The target is a bacterial SnoaL-like domain-containing protein.

Target sequence: MSQPTSPFSTLARRYLEVFNAGDATRRRALIERLFTPEATYTDPLGSVAGWDGIDTFVAGAQRQFAGLSFELGGQVDGHNHIARFQWRLGQGGASEPVVIGFDVIVTEGERISAVYGFLDKVPA

Starting nanobody, numbered sequentially along the chain: QVQLVESGGALVQPGGSLRLSCAASGFIFDNDVMRWYRQAPGKEREWVAYIIIAINFKSYEDSVKGRFTISRDDARNTVYLQMNSLKPEDTAVYYCAKDEFLSIGDEQASWGQGTQVTVSS

Predicted structure:
């Protein structure tokens, strides 16, 4: 299975760009392109719905994690309308991430309709 | 109803240490953000440290980083602020606050009554 060219890999990278976008107008535009209008997002920190809910959640994450960025932590594995991947939250070029997460995304067409997030590593 | 009670404030000499406690009731720690703020005489309230409970993520204002440590005790429903190497500029009333992770700013924050810390030679 060829991975770097997978549509799911591209989708996962765009998804993380939402969390890394520093400008609120750009972040909102990315959300509207990437998520269906009724999309849901759930992880240990909250459960939200719709573009407004997702935008509010991401803004909160960006404020709480200022100075850190999200990166893919490995290959994106997907089939049909679902994909799973690990992500890492840290200072980038630093060797140790602060948080490691695992997300499952559900697609509807070319957009994300649901996200289910889990945490594999949190700070001690 | 949410109640937050701060304690542990005292008069200490420069270089000393204190541990502040914030006993919470009316909710169980979940996806809350628990924060310490302080307000010195004649100044605006400023944030000091916070902890995102669900993931144990901790952050500190630059002037206290390396000297202060936030922690929690879930069994006692309590958050602590360990303050080491105290300086006169740390003199303030310290407040504990509860927010949700999704909150922007002070909206819906619950506040305690505060505890006085005085650092003086």
């Amino acid at each position: 299975m060829s991975q770097p060219t997978s549509p799911f890999s591209t989708l996962a990278r765009r998804y993380l760009e939402v969390f890394n976008a520093g400008d609120a107008t750009r972040r909102r535009a990315l959300i509207e392109r990437l998520f269906t209008p009724e999309a849901t997002y759930t992880d240990p920190l909250g459960s939200v719905a719709g573009w407004d809910g997702i935008d509010t959640f991401v803004a909160g994450a960006q404020r709480q994690f200022a100075g850190l960025s999200f990166e893919l932590g490995g290959q994106v594995d997907g089939h049909n309308h679902i994909a799973r991947f690990q992500w890492r939250l840290g200072q980038g070029g630093a060797s140790e991430p602060v948080v490691i997460g695992f997300d499952v995304i559900v697609t509807e067409g070319e957009r994300i309709s649901a996200v289910y997030g889990f945490l594999d590593k949190v700070p001690a | 109803q949410v109640q937050l009670v701060e304690s542990g404030g005292a008069l200490v000499q420069p270089g000393g240490s204190l541990r502040l406690s914030c006993a919470a009731s009316g909710f169980i720690f979940d996806n809350d953000v628990m924060r310490w703020y302080r307000q010195a005489p004649g100044k605006e309230r400023e944030w000091v440290a916070y902890i995102i409970i669900a993931i144990n993520f901790k952050s500190y204002e630059d002037s206290v980083k390396g000297r202060f440590t936030i922690s929690r005790d879930d069994a006692r429903n309590t958050v602590y602020l360990q303050m080491n190497s105290l300086k006169p500029e740390d003199t303030a009333v310290y407040y504990c606050a509860k927010d949700e992770f999704l909150s922007i700013g002070d909206e819906q924050a619950s506040w305690g009554q505060g505890t006085q810390v005085t650092v003086s030679s």

All structures and binding outcomes here were computed by a prediction model rather than measured.

## Design 1: Y50->R/S103->K

Set against the starting nanobody, Y50->R/S103->K was predicted to bind worse. Binder R50 kept the tyrosine's contacts with target Q64 and added a hydrogen bond, but K103 in CDR3 lost the serine's backbone hydrogen bond to target R63. Extra positive charge near that arginine may have hurt, though neither swap was isolated.

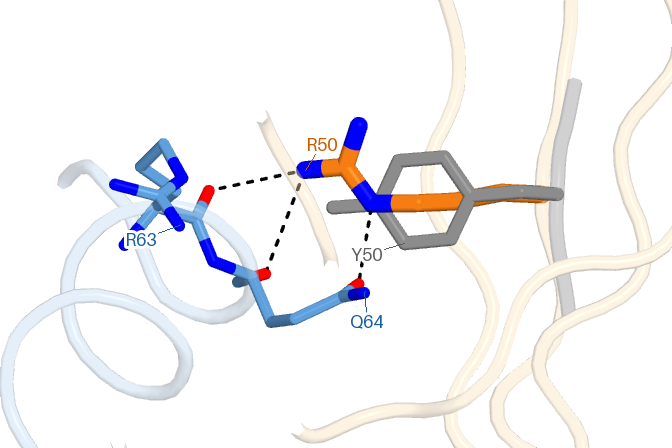
Y50->R beside target R63 and Q64, with the old side chain gray, the new one orange and target residues blue. Each close-up shows one of several predicted models, with close polar atoms joined by dashes; the description keeps to bonds found in a majority of the models.

## Design 2: N56->M/F57->W

N56->M/F57->W pushed predicted binding sharply downward. In the binder's CDR2, N56 had hydrogen-bonded to the backbone of target P123 and A124, while F57 lay against target F65, L68 and V98. The variant could not be placed reliably, so lost hydrogen bonds and an oversized ring are only plausible causes.

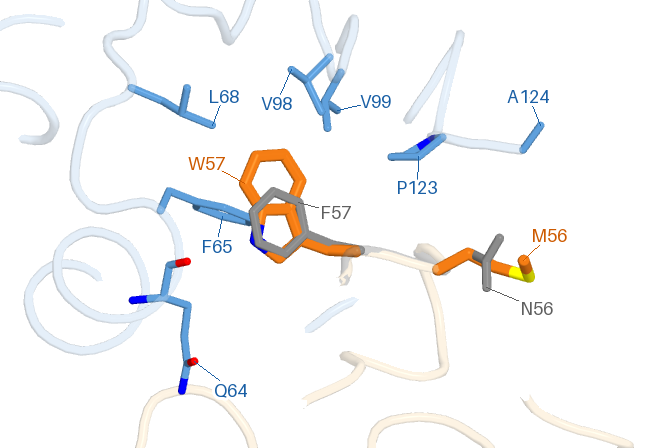
N56->M/F57->W laid onto the earlier pose, near target F65, L68, V98, P123 and A124.

## Design 3: F101->M

The model found F101->M strongly unfavorable for this target. Binder F101 had nestled among target L45, F57, G60, A61 and Q64, and with methionine no convincing complex emerged. A flexible chain probably could not replace a broad, rigid ring in that largely nonpolar patch.

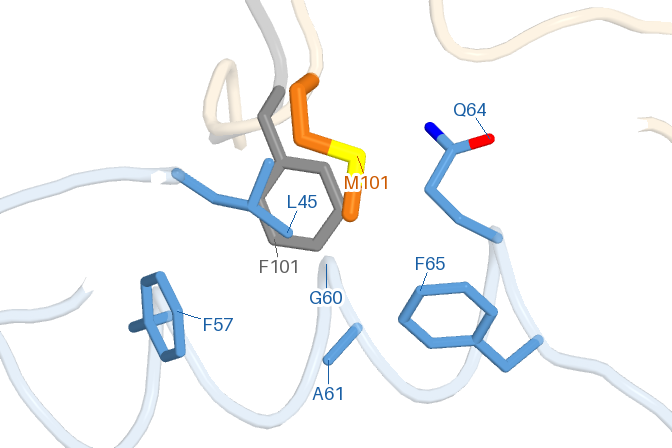
F101->M among target L45, F57, G60, A61, Q64 and F65.

## Design 4: V33->I/R35->S

For V33->I/R35->S, predicted affinity was far lower than for the current lead, still the starting nanobody. Binder V33 had grazed target Q64, and binder R35 sat near target R63. Removing that like charge might have seemed helpful, but the variant had no dependable pose, and the old contacts did not explain the loss.

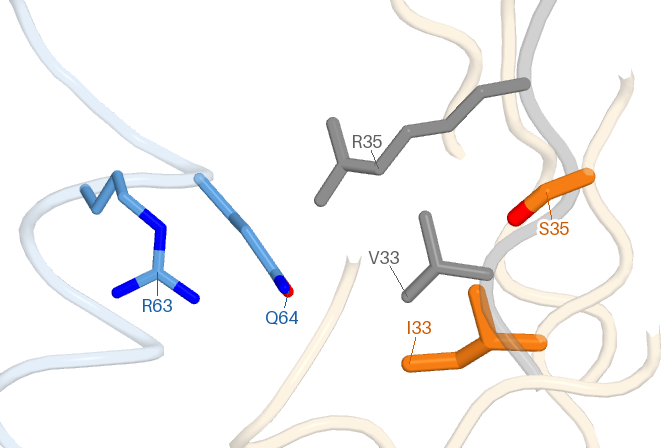
V33->I/R35->S beside target R63 and Q64.

## Design 5: I55->V

Compared with the current lead, I55->V was judged about equivalent in modelled binding. Binder I55 had sat against target L45, F65, L119 and V122, whereas valine met target P123 in a different pose. Because the binder had moved, this did not show that valine suited the original site.

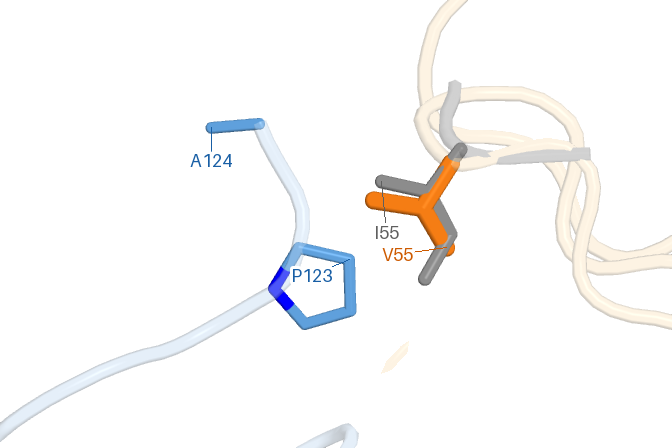
I55->V near target P123 and A124, with the old binder laid onto the new pose.

## Design 6: D99->E/L102->D

D99->E/L102->D drove predicted binding far upward and became the current lead. Binder D99 had lacked a steady partner, but glutamate, one methylene longer, formed a salt bridge with target R63. Binder D102 rested on target F57 as leucine had.

Nearby, binder F101 gained a backbone hydrogen bond to target Q64, S103 gained a hydrogen bond to target R63, and I104 settled against target A59, although binder N56 lost its bond to target P123. Pairing the arginine plausibly anchored CDR3, but the credit belongs to the swaps jointly.

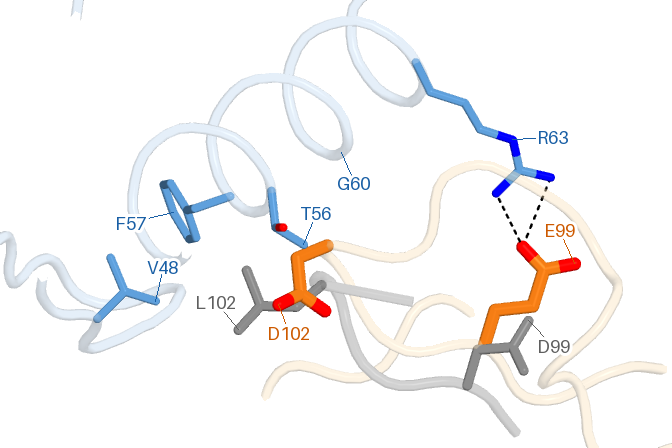
D99->E/L102->D near target T56, F57, G60 and R63.

## Design 7: A54->Y/I55->F

A54->Y/I55->F was unfavorable in the prediction. Binder A54 had only brushed target L45, while tyrosine covered target P44, L45 and L119. Binder F55 kept the isoleucine's partners and added target V99. The broader contact did not explain the decline, though adjacent rings may have fitted awkwardly.

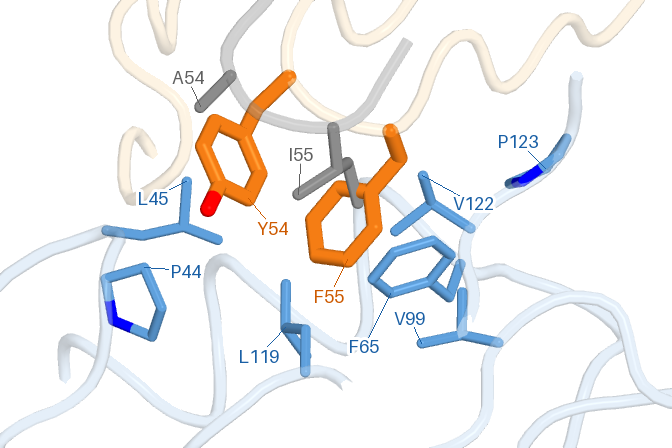
A54->Y/I55->F against target P44, L45, F65, V99, L119 and V122.

## Design 8: S103->T

With S103->T, computed affinity was lower than the current lead's. Binder S103 had hydrogen-bonded to target R63, whereas threonine did so only through its backbone. The added methyl may have kept the hydroxyl from lining up.

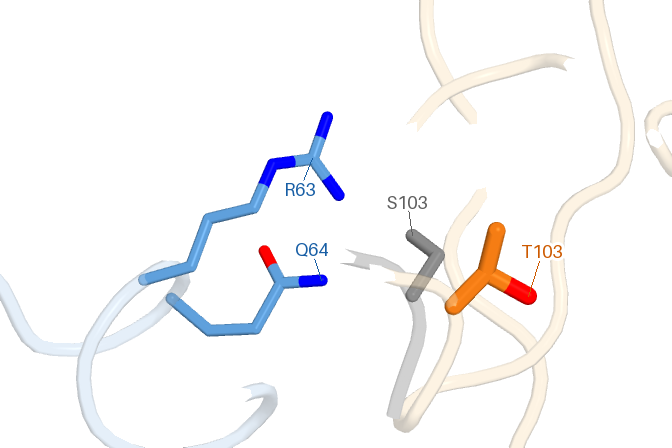
S103->T beside target R63 and Q64.

## Design 9: F57->Y/D102->G

Weighed against the current lead, F57->Y/D102->G was predicted to bind about equally and was not kept. Binder Y57 preserved the ring's contacts with target F65, L68, V98 and P123. Binder G102 gave up target F57 and merely skimmed T56 and G60, while the binder's framework Y37 gained a hydrogen bond to target R63. Gains and losses may have cancelled.

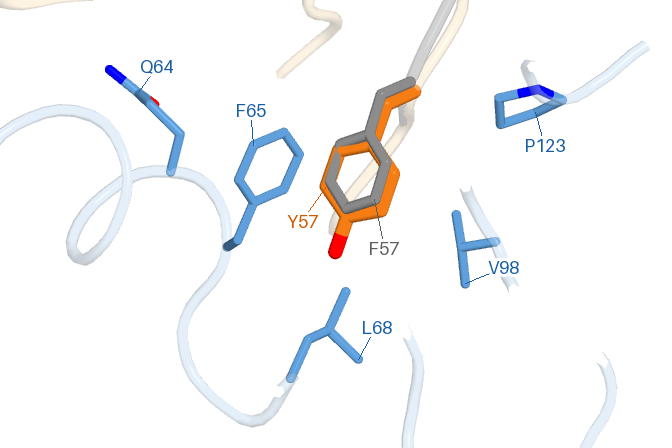
F57->Y among target F65, L68, V98 and P123.

## Design 10: F57->Y/G105->S

F57->Y/G105->S moved modelled binding upward, and both swaps were carried forward. Binder Y57 again had the phenylalanine's partners, and S105, like the glycine, hardly reached target R63. The contacts left the gain unexplained. A more polar ring edge or a less flexible CDR3 could have contributed.

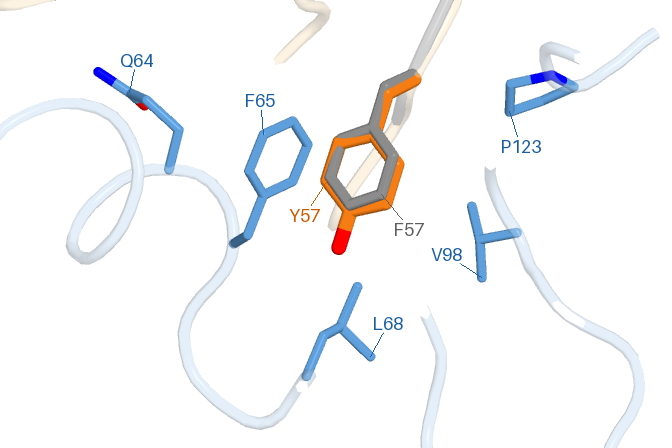
F57->Y with target Q64, F65, L68, V98 and P123.

## Design 11: I55->L/S103->A

The prediction for I55->L/S103->A was unfavorable. Binder L55 touched the same hydrophobic residues as isoleucine. Binder A103 retained the backbone hydrogen bond to target R63 but lost the side-chain one. The missing hydroxyl was the likelier cause, consistent with the threonine result, though leucine's shape could also have mattered.

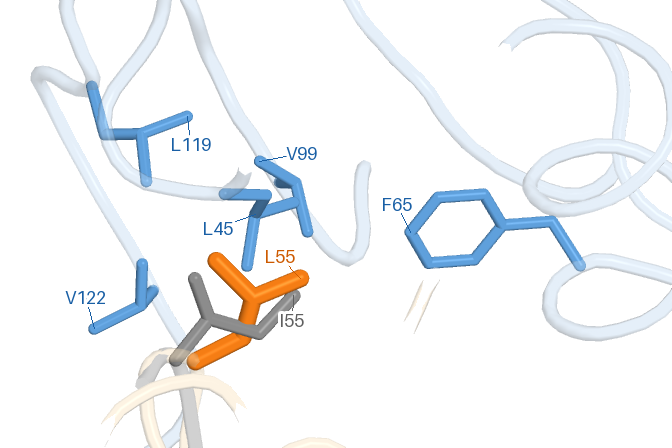
I55->L against target L45, F65, L119 and V122.

## Design 12: K58->I/D102->G

Expected affinity for K58->I/D102->G fell below that of the current lead. Binder position 58 made no lasting target contact with either residue, while G102 again lost the packing against target F57. That suggested a side chain at 102 was useful, without excluding an indirect effect from position 58.

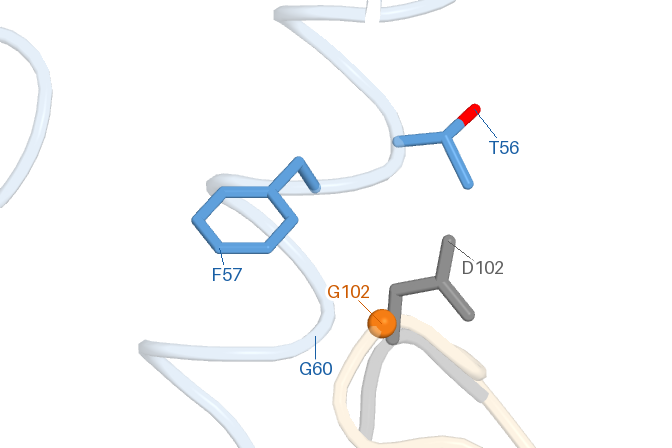
D102->G near target T56, F57 and G60.

## Design 13: R35->D/I55->F

Next to the current lead, R35->D/I55->F was predicted to bind far worse. Binder R35, although close to target R63, had been hydrogen-bonding to target Q64, and binder I55 had occupied the patch around target L45 and F65. No trustworthy pose emerged. Losing the arginine's bond, enlarging residue 55, or both may have been responsible.

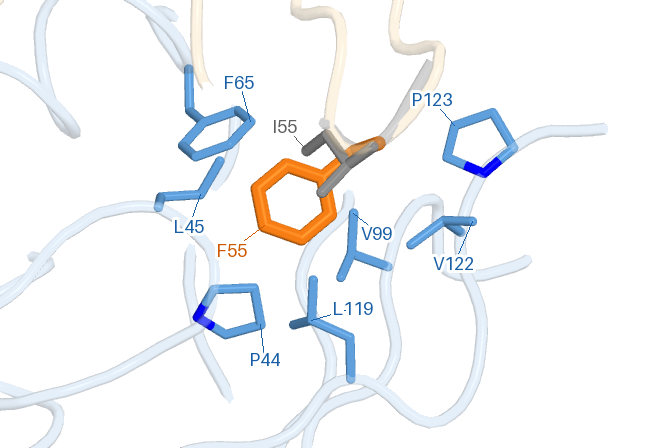
I55->F laid onto the earlier pose, near target L45, F65, L119 and V122.

## Design 14: A54->L

A54->L pushed predicted binding upward and became the current lead. Where alanine had scarcely met target L45, binder L54 lay against both P44 and L45. This added hydrophobic contact apparently outweighed binder I55's loss of contact with target L119.

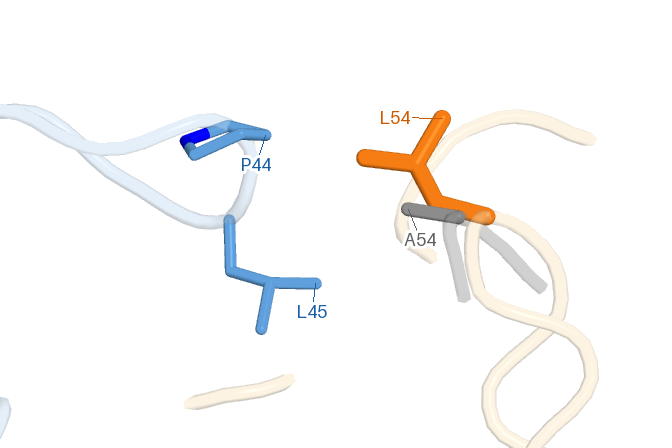
A54->L against target P44 and L45.

## Design 15: F101->I/S103->Q

F101->I/S103->Q was strongly unfavorable in the model. Binder F101 had spanned target L45, F57, A61, Q64 and F65, but isoleucine held only L45 and lost the backbone bond to Q64. Binder Q103 traded the serine's hydrogen bonds to target R63 for glancing contacts. Both the nonpolar and polar anchors of CDR3 seemed to have loosened.

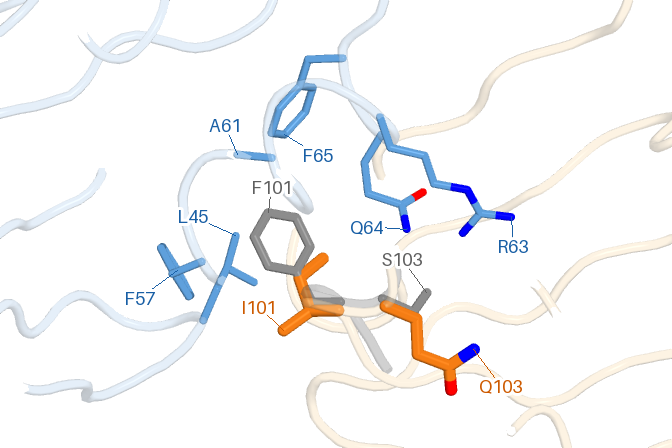
F101->I/S103->Q among target L45, F57, A61, R63, Q64 and F65.

## Design 16: N31->V/F101->I

For N31->V/F101->I, predicted affinity was lower than the current lead's. Binder V31 replaced a hydrogen bond to the backbone of target L45 with packing on that residue. Binder I101 kept the backbone bond to target Q64 this time but again packed only against L45. Binder D102 picked up target T56, which probably could not make up for the missing ring.

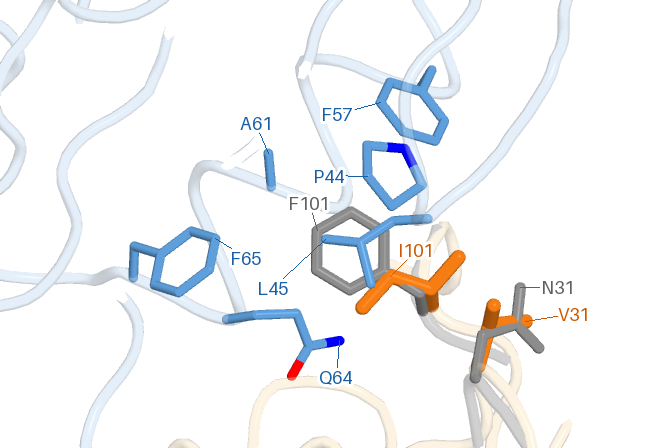
N31->V/F101->I near target P44, L45, F57, Q64 and F65.

## Design 17: L54->K/I104->V

L54->K/I104->V was judged about equivalent in predicted binding, so the current lead stayed. Binder K54 still lay against target P44 and L45, presumably through its aliphatic stem, and binder V104 still met target A59.

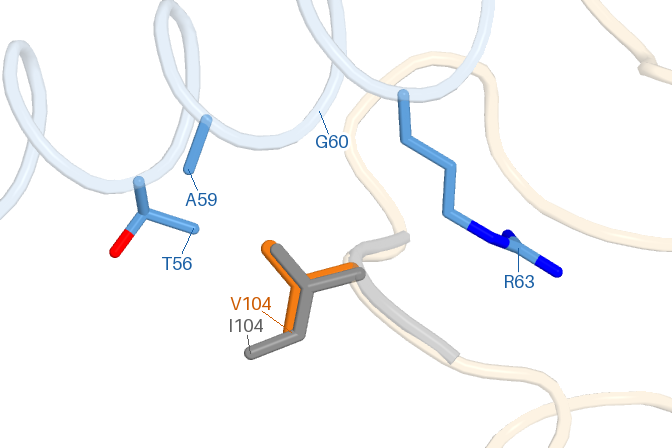
I104->V near target T56, A59, G60 and R63.

## The final design

The best overall was design 14, carrying A54->L/F57->Y/D99->E/L102->D/G105->S. It was predicted to bind far better than the start, with a confidently modelled interface.

Final sequence: QVQLVESGGALVQPGGSLRLSCAASGFIFDNDVMRWYRQAPGKEREWVAYIIILINYKSYEDSVKGRFTISRDDARNTVYLQMNSLKPEDTAVYYCAKEEFDSISDEQASWGQGTQVTVSS

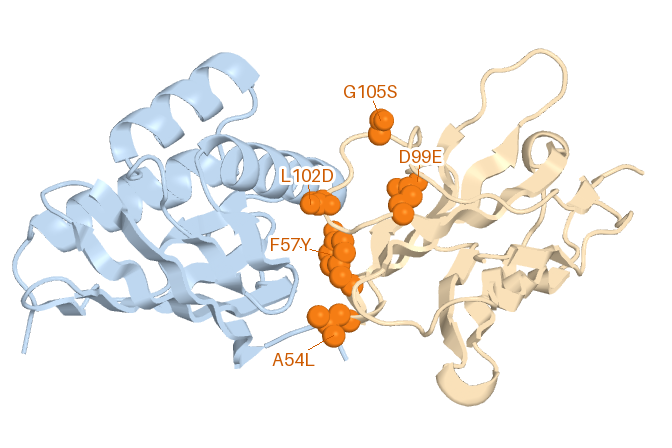
The whole final complex, with the target pale blue, the binder pale orange and side chains that differ from the start as orange spheres.

## What this target wants

Over the hydrophobic surface around target L45 and F65, the predictions favor phenylalanine at binder 101, isoleucine at 55, and a side chain at 54 with enough aliphatic length to cover target P44 and L45. At binder 57 they favor tyrosine or phenylalanine against target F65, L68 and V98.

Around target R63, they favor binder E99 for the salt bridge and S103 for its small, hydrogen-bonding side chain, with D102 resting on target F57. The favored design also retains binder R35 and Y50 at target Q64, and binder N31 and N56 for hydrogen bonds to the target backbone.

The clearest things to avoid are losing the ring at binder 101 and replacing S103, each supported by a single swap. Replacing binder R35, or placing phenylalanine at 55 or tryptophan at 57, also looks risky, though that evidence comes only from paired swaps.